Shaping a minibinder against a DUF2442 protein

The surface this binder covers is a patchwork of helix, strand and loop, with a mostly hydrophobic middle and charged side chains around the edge. It belongs to a DUF2442 domain-containing protein from Pseudomonadota, and the sequence here may be just one domain of that protein. Every structure and every verdict on binding below comes from computation, not from experiment.

The target sequence: MFYIKTIEPNAANYSIKITFSDNVTIIADFKELLEKGVMIALKNPATFNQVQIGHKGRSILWPEQDIDFCADSLRLKFYSSQAA

The starting binder, a 93-residue miniprotein: SPMTLEEARKDLARAAAEYGPDSVEGMIAAMNLIKAAKRALRAIAKKEGDMSPEELDKKLYQLEVIGTHFLMGEYKDGPVEEANRKIDEVLNN

Backbone model:
Amino acid sequence: MFYIKTIEPNAANYSIKITFSDNVTIIADFKELLEKGVMIALKNPATFNQVQIGHKGRSILWPEQDIDFCADSLRLKFYSSQAA
Amino acid sequence: SPMTLEEARKDLARAAAEYGPDSVEGMIAAMNLIKAAKRALRAIAKKEGDMSPEELDKKLYQLEVIGTHFLMGEYKDGPVEEANRKIDEVLNN
């Protein structure tokens, strides 16, 4: 299991640079997701930038919005996109 | 009082049918379903006592992954049915 060591949000393009325990880095692109449902609230740049690393590095979260995303799911989705 | 697993399943089915699975209402219902599934799993582990803390933690994470995949739109054909099926796999195996 890979856990998250660091995150670097960029609200200018709604992406989050994520570095994992094995030093792999991905760019998680949230542009499409932020158009849907509860995630629309994250389009505010100040809110987007409040993202935190979750418990044991297994997720990222916005605690005030009660929104989280599992680390493995983000890696799976965006690692293959990065490799393309 | 906390929503039961069966109540949460019905709530998601209704919210997704009325508003869409990627609506605010659908996503809230899905998140509540995952919370209810986690409560049910913890109750099973406590009552039966044959699940190790490590196995419980792994299954709780599997339920959280289902929630993430629902929010990410990964279940494109029948998202309510797919989420329910995957939850059943975690709870029954």
């Amino acid at each position: 299991m890979f856990y998250i060591k660091t995150i670097e949000p960029n609200a200018a393009n709604y992406s989050i640079k994520i570095t994992f325990s094995d030093n792999v880095t991905i760019i998680a692109d949230f542009k499409e997701l932020l158009e849907k449902g509860v995630m629309i609230a994250l389009k505010n740049p100040a809110t987007f930038n409040q993202v935190q690393i979750g418990h044991k590095g297994r997720s990222i979260l916005w605690p005030e919005q009660d929104i989280d995303f599992c680390a493995d799911s983000l890696r799976l989705k965006f690692y293959s996109s990065q490799a393309a | 009082s906390p929503m039961t697993l069966e109540e949460a399943r019905k709530d998601l089915a209704r919210a997704a049918a009325e508003y869409g699975p990627d609506s605010v209402e659908g996503m809230i219902a899905a998140m509540n379903l995952i919370k209810a599934a986690k409560r049910a799993l913890r109750a099973i582990a406590k009552k039966e006592g044959d699940m190790s803390p490590e196995e419980l933690d792994k299954k709780l994470y599997q339920l959280e992954v289902i929630g993430t995949h629902f929010l990410m739109g990964e279940y494109k054909d029948g998202p309510v049915e797919e989420a329910n099926r995957k939850i059943d796999e975690v709870l029954n195996n």

The binder meets the target through its second and third helices and the loops beside them. Helix 2 lies against the target's Lys36 to Met39, while helix 3 runs past the target's Phe69, Cys70, Asp72 and Ser73. Salt bridges reach the target's Arg58, Asp66 and Lys77. In each round, a script makes one or more swaps in the binder, and the result is compared with the baseline, the best design so far.

1. The first swap is H69D, in helix 3, where the binder's histidine hydrogen-bonds to the target's Ser73. The variant is predicted to bind better and becomes the baseline. Aspartate keeps that hydrogen bond, while the binder's Met72 gains contact with Ser73 and its Leu71 eases away from the target's Met39. A compact carboxylate may simply be a better partner for the serine hydroxyl than a histidine ring is.

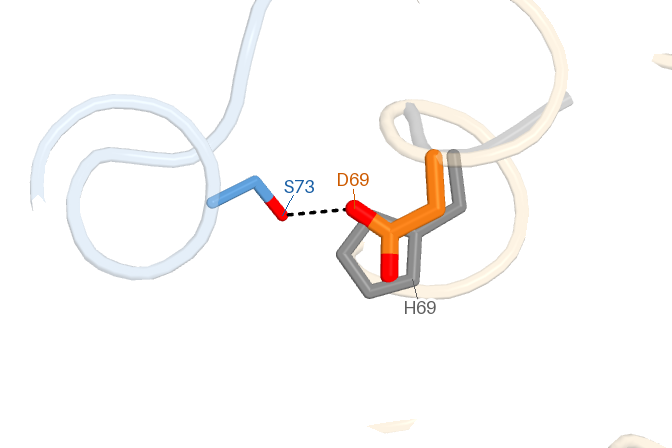
H69D beside the target's Ser73, with the old side chain in gray, the new one in orange and target residues in blue. These views use one predicted model apiece and draw its polar contacts as dashes; the description keeps to bonds found in a majority of the models.

2. This round pairs S23D with V65L. The binder's Ser23, in a loop, only grazes the target's Gly37, and its Val65, in helix 3, rests against the target's Cys70. Predicted affinity falls sharply. Asp23 stays as peripheral as the serine, while Leu65 reaches both Cys70 and Ser73 on the target, and the binder's Tyr61 loses a hydrogen bond to the backbone of the target's Arg58. The larger leucine may wedge helix 3 out of position, though this pair alone cannot divide the blame.

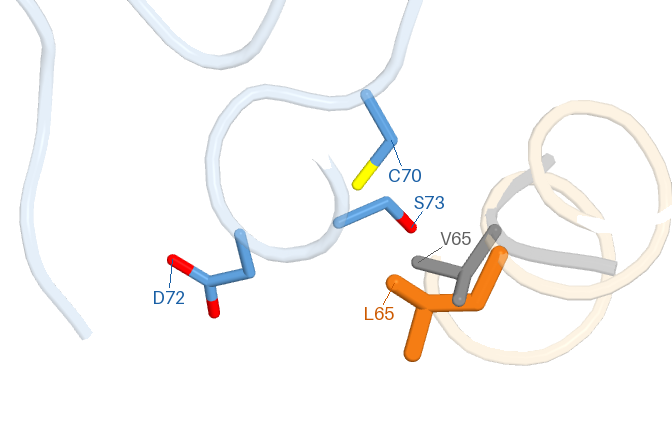
V65L with the target's Cys70, Asp72 and Ser73.

3. Y61M replaces a helix 3 tyrosine that lies against the target's Arg58, Cys70 and Asp72 and hydrogen-bonds to the backbones of Arg58 and Asp72. The design comes out far behind in the prediction. Methionine gives up all of this and touches only the target's Met1, and the binder's Thr68 also loses its packing against Cys70. Tyrosine offers a broad ring tipped with a hydroxyl, and a flexible, nonpolar side chain probably cannot stand in for that combination.

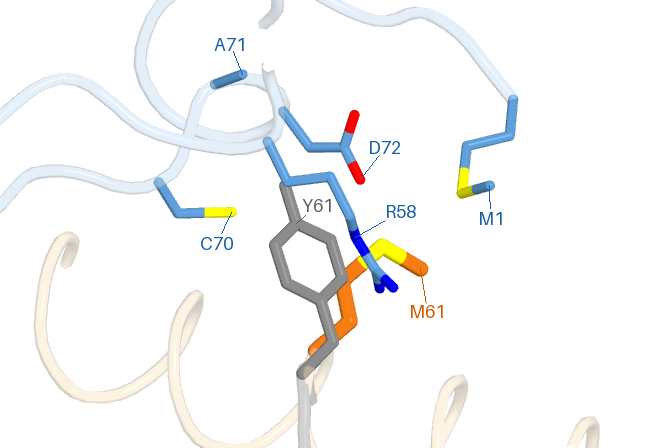
Y61M among the target's Met1, Arg58, Cys70, Ala71 and Asp72.

4. Next comes S23D by itself, at the loop serine that brushes the target's Gly37. It is predicted to bind worse. The aspartate makes no more contact than the serine did, so the contacts do not explain the loss. The drop is smaller than in round 2, which suggests that V65L carried a cost of its own there.

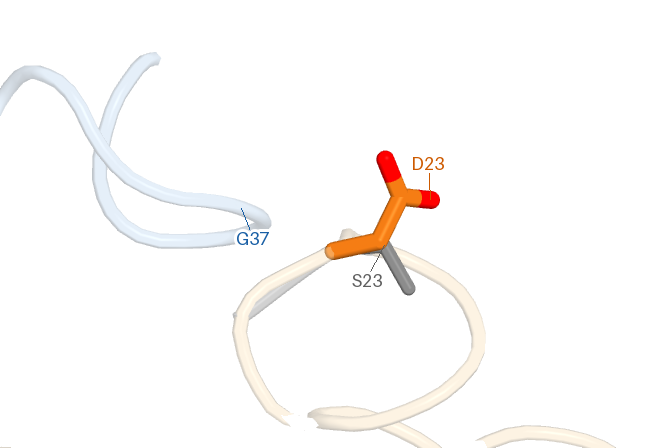
S23D near the target's Gly37.

5. V65S changes the helix 3 valine that sits against the target's Cys70. Predicted affinity rises, and the swap joins H69D in the baseline. Serine still touches Cys70, and its backbone now hydrogen-bonds to the target's Ser73, although the binder's Tyr61 lets go of the backbone of the target's Arg58. A smaller side chain plausibly lets the helix settle closer, which would also fit the poor showing of leucine here.

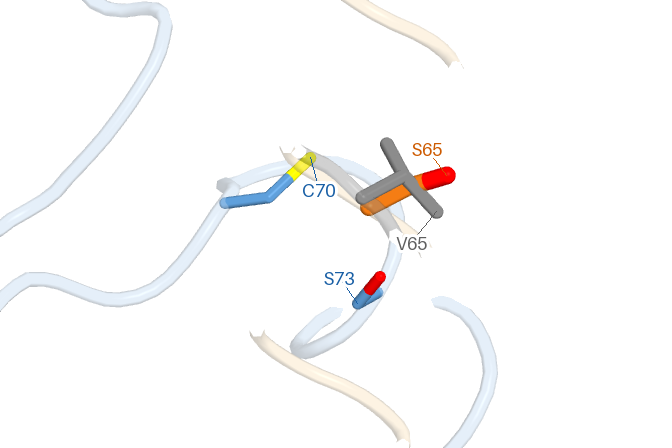
V65S with the target's Cys70 and Ser73.

6. With D57W, a tryptophan takes the place of the helix 3 aspartate that forms a salt bridge with the target's Arg58. The predicted binding is much weaker. The ring spreads over the target's His55, Lys56 and Arg58, but the charge pair is gone. Farther along the helix, some contacts appear while the binder's Thr68 and Met72 lose their packing against the target's Cys70 and Ser73, respectively. Extra surface seems a poor trade for a complementary charge at this basic edge.

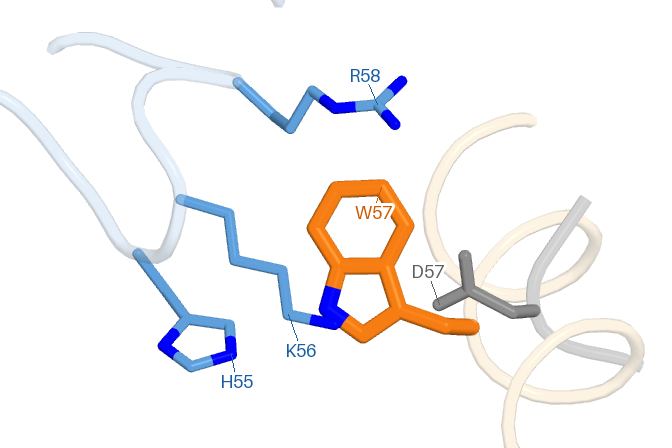
D57W with the target's His55, Lys56 and Arg58.

7. K35M and L71I arrive together. The binder's Lys35, in helix 2, makes a salt bridge with the target's Asp66, and its Leu71, in helix 3, has only glancing contact with the target's Leu33, Met39 and Asp68. The pair lands far behind in the prediction. The modelled complex is too uncertain to read new contacts from. Methionine cannot keep the salt bridge, which makes K35M a reasonable suspect, but neither swap is tested alone.

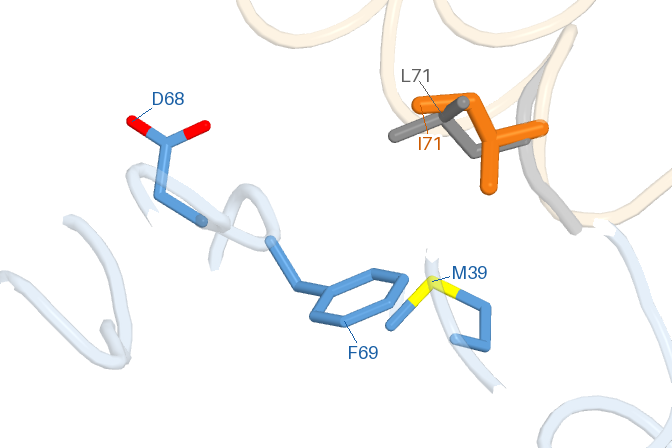
L71I with the target's Met39, Asp68 and Phe69.

8. Here L71I is paired with T68S. The binder's Leu71 is still at the fringe of the interface, while its Thr68, also in helix 3, lies against the target's Phe69, Cys70 and Ser73 and hydrogen-bonds to the backbone of Cys70. This design comes out ahead in the prediction, so both swaps enter the baseline. Ser68 keeps the hydrogen bond and the contact with Phe69, and Ile71 now leans on that ring too. Dropping a methyl group may ease a tight spot while isoleucine adds hydrophobic contact, but the credit cannot be split. Since L71I is tolerated here, suspicion for round 7 shifts further toward K35M.

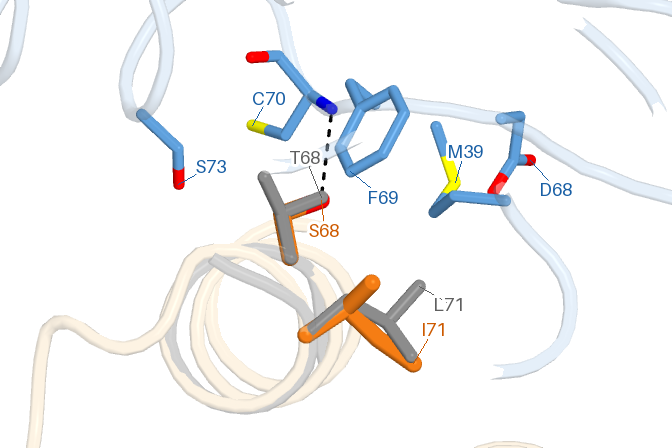
T68S and L71I with the target's Met39, Asp68, Phe69, Cys70 and Ser73.

9. D22E and E74W alter two binder loops. Asp22 touches the target's Lys36 and shares a backbone-to-backbone hydrogen bond with its Gly37, while Glu74 lies along the target's Lys77 and forms a salt bridge with it. Predicted affinity drops steeply. Glu22 keeps its predecessor's contacts and adds a salt bridge to Lys36, whereas Trp74 rests on the target's Leu76 and Lys77 with no charge to offer. The lost bridge to Lys77 is the likelier cause, and the new one evidently does not rescue the pair.

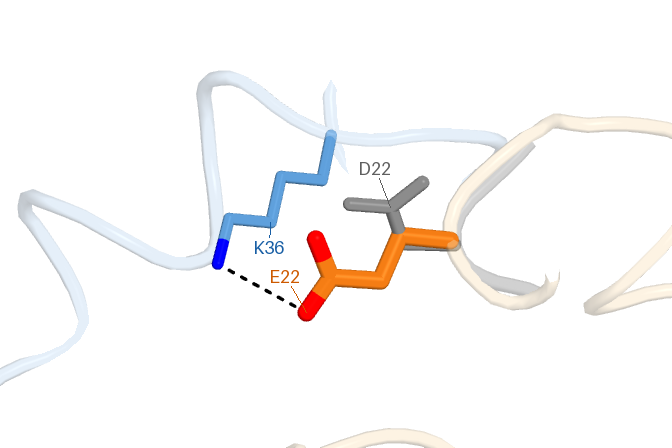
D22E beside the target's Lys36.

10. E74I changes only the binder glutamate that pairs with the target's Lys77. It is predicted to bind far worse. Isoleucine touches the target's Ser73, Leu76 and Lys77 but cannot form the salt bridge, and the binder's Asp22 and Ile28 slip away from the target's Lys36 and Val38. Together with round 9, this suggests that the position needs a negative charge more than it needs hydrophobic contact.

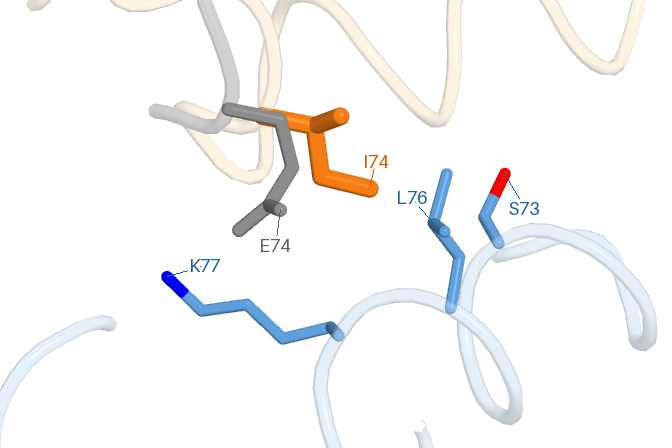
E74I with the target's Ser73, Leu76 and Lys77.

11. S65Q and S68M replace neighboring serines on helix 3. The binder's Ser65 contacts the target's Cys70 and bonds through its backbone to Ser73, and its Ser68 touches the target's Phe69 and bonds to the backbone of Cys70. The variant trails by a wide margin in the prediction, with no dependable placement on the target. Both new side chains are much longer, so crowding is a likely explanation, though either swap could be responsible.

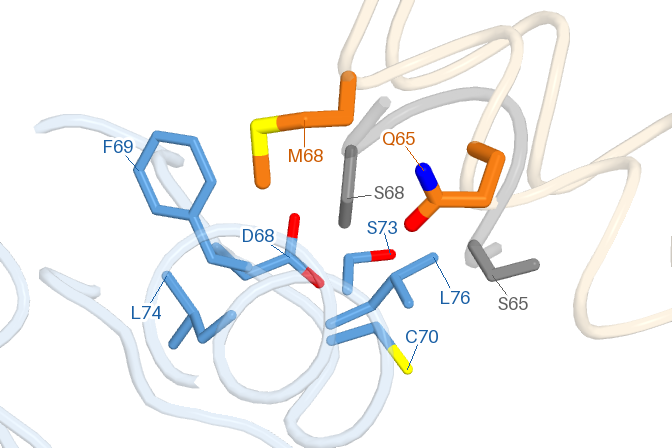
S68M and S65Q with the target's Asp68, Phe69, Cys70, Ser73, Leu74 and Leu76.

12. The swaps in this round are D69F and E74L. The binder's Asp69 hydrogen-bonds to the target's Ser73, and its Glu74 holds the salt bridge to the target's Lys77. Predicted affinity falls a long way. The new phenylalanine covers the target's Asp72, Ser73 and Leu76, and the leucine meets its Ser73, Leu76 and Lys77, but both polar links vanish. So do the backbone hydrogen bonds of the binder's Asp22 and Ser65. The result fits a need for charge at position 74, and leaves the separate effect of D69F unknown.

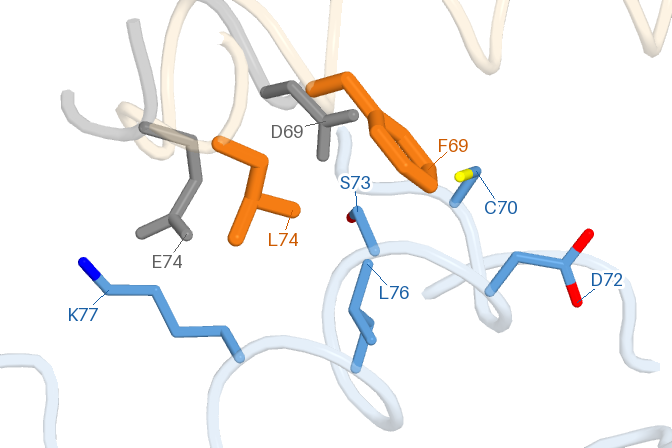
D69F and E74L with the target's Cys70, Asp72, Ser73, Leu76 and Lys77.

13. S68G removes the binder side chain that touches the target's Phe69 and hydrogen-bonds to the backbone of its Cys70. The design is predicted to bind much worse. Glycine only skims the target's Asp68 and Phe69, the hydrogen bond is lost, and the binder's Ser65 no longer bonds to the target's Ser73. Being small is apparently not enough: the hydroxyl that serine and threonine share seems to matter, and glycine may also loosen the helix.

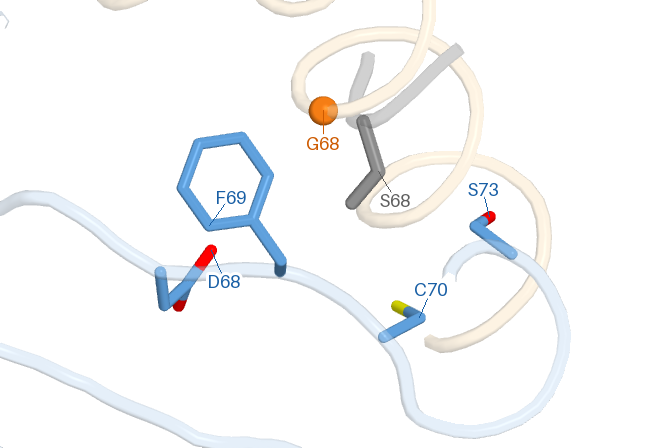
S68G with the target's Asp68, Phe69, Cys70 and Ser73.

14. Y61E and M72F both sit in helix 3. The binder's Tyr61 now contacts the target's Met1, Arg58, Cys70 and Asp72 and bonds to the backbone of Asp72, while its Met72 nestles among the target's Phe69, Ser73, Leu74 and Lys77. The prediction puts this pair far behind. Phe72 keeps the methionine's partners and adds the target's Phe78. Glu61 gains a salt bridge with Arg58 but abandons the tyrosine's other partners, and the binder's Asp22 loses its hold on the target's Lys36 and Gly37. Given round 3, losing the tyrosine is the more plausible cause.

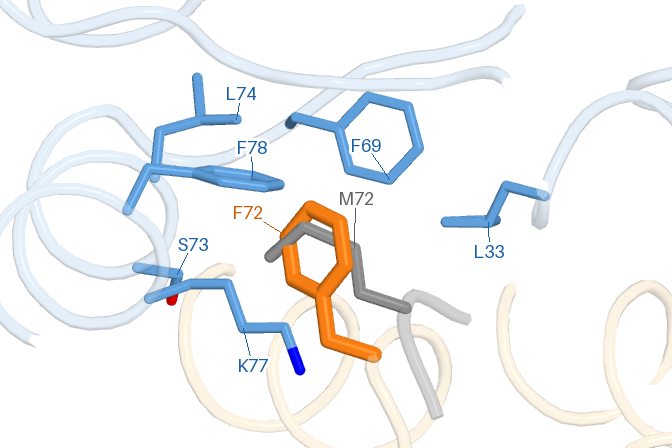
M72F among the target's Leu33, Phe69, Ser73, Leu74, Lys77 and Phe78.

15. E64D shortens a helix 3 glutamate that makes only passing contact with the target's Cys70. Predicted affinity is essentially unchanged, and the baseline stays as it is. Aspartate is just as marginal to the interface and carries the same charge, which probably explains the lack of effect.

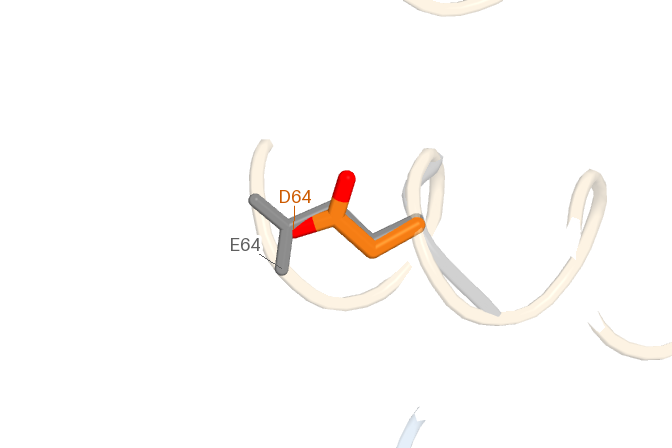
E64D, with no target residue close enough to be drawn.

16. This round combines D22Y with S68L. The binder's Asp22 sits against the target's Lys36 and bonds backbone to backbone with Gly37, and its Ser68 meets the target's Phe69 and the backbone of Cys70. Predicted binding weakens greatly, and no reliable arrangement of the complex emerges. Leucine, like methionine in round 11, brings bulk and no hydroxyl to position 68. That may be the trouble, but the large ring at position 22 could also contribute.

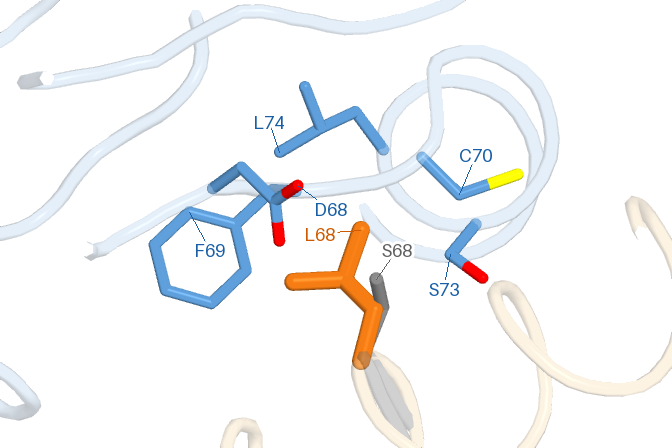
S68L, with the variant laid onto the earlier design's pose, beside the target's Asp68, Phe69, Cys70, Ser73 and Leu74.

17. Y61E is now made alone, replacing the binder tyrosine that spans the target's Met1, Arg58, Cys70 and Asp72. It is predicted to bind far worse, and its position on the target is too doubtful to interpret. This swap is therefore enough for a large loss without M72F. Methionine fares badly here too, so the likely common cause is the missing ring and hydroxyl, perhaps compounded by placing a negative charge near the target's Asp72.

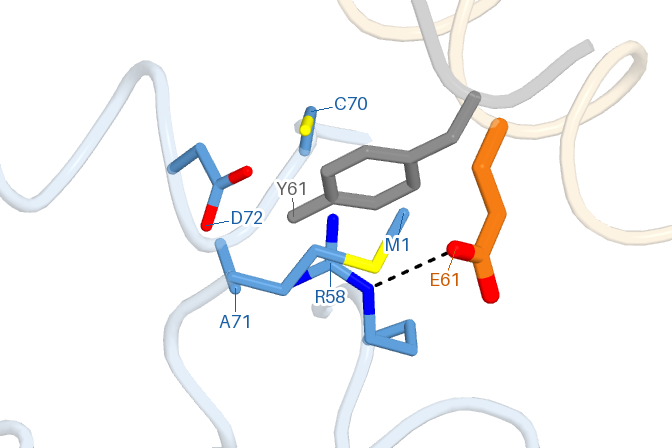
Y61E with the target's Met1, Arg58, Cys70, Ala71 and Asp72.

The best design overall is the one from round 8, carrying V65S, T68S, H69D and L71I, all in helix 3. It is predicted to bind far better than the starting binder, and its interface is modelled with confidence.

The final sequence: SPMTLEEARKDLARAAAEYGPDSVEGMIAAMNLIKAAKRALRAIAKKEGDMSPEELDKKLYQLESIGSDFIMGEYKDGPVEEANRKIDEVLNN

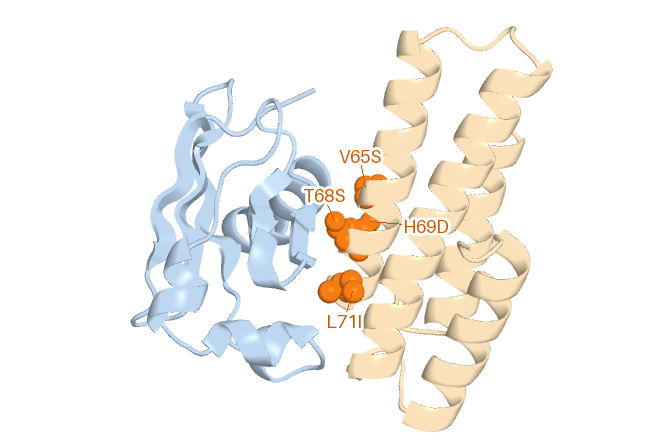
The whole final complex, with the target in pale blue, the binder in pale orange and the side chains that differ from the start as orange spheres.

For this target, the predictions favor a helix that lies close along its Phe69, Cys70 and Ser73. On the binder, that means a small side chain such as serine at 65, a small hydroxyl-bearing one at 68 to reach the backbone of Cys70, and aspartate at 69 to bond with Ser73. Tyrosine at 61 appears to anchor one end of this stretch. At the other, the binder's Ile71 and Met72 give hydrophobic cover to the target's Phe69, though neither is tested alone. The binder's Asp22, Val24, Met27 and Ile28 complete the interface along the target's Lys36 to Met39.

Around the edge, the predictions favor matching charges: acidic side chains at binder positions 57 and 74 for the target's Arg58 and Lys77 and, less certainly, lysine at 35 for its Asp66. They argue against trading those charges for hydrophobic surface, replacing Tyr61, or putting aspartate at 23 or glycine at 68, and combined swaps also warn against bulk at 65 and 68. Touching more of this target often counts for less in the predictions than keeping its hydrogen bonds and salt bridges paired.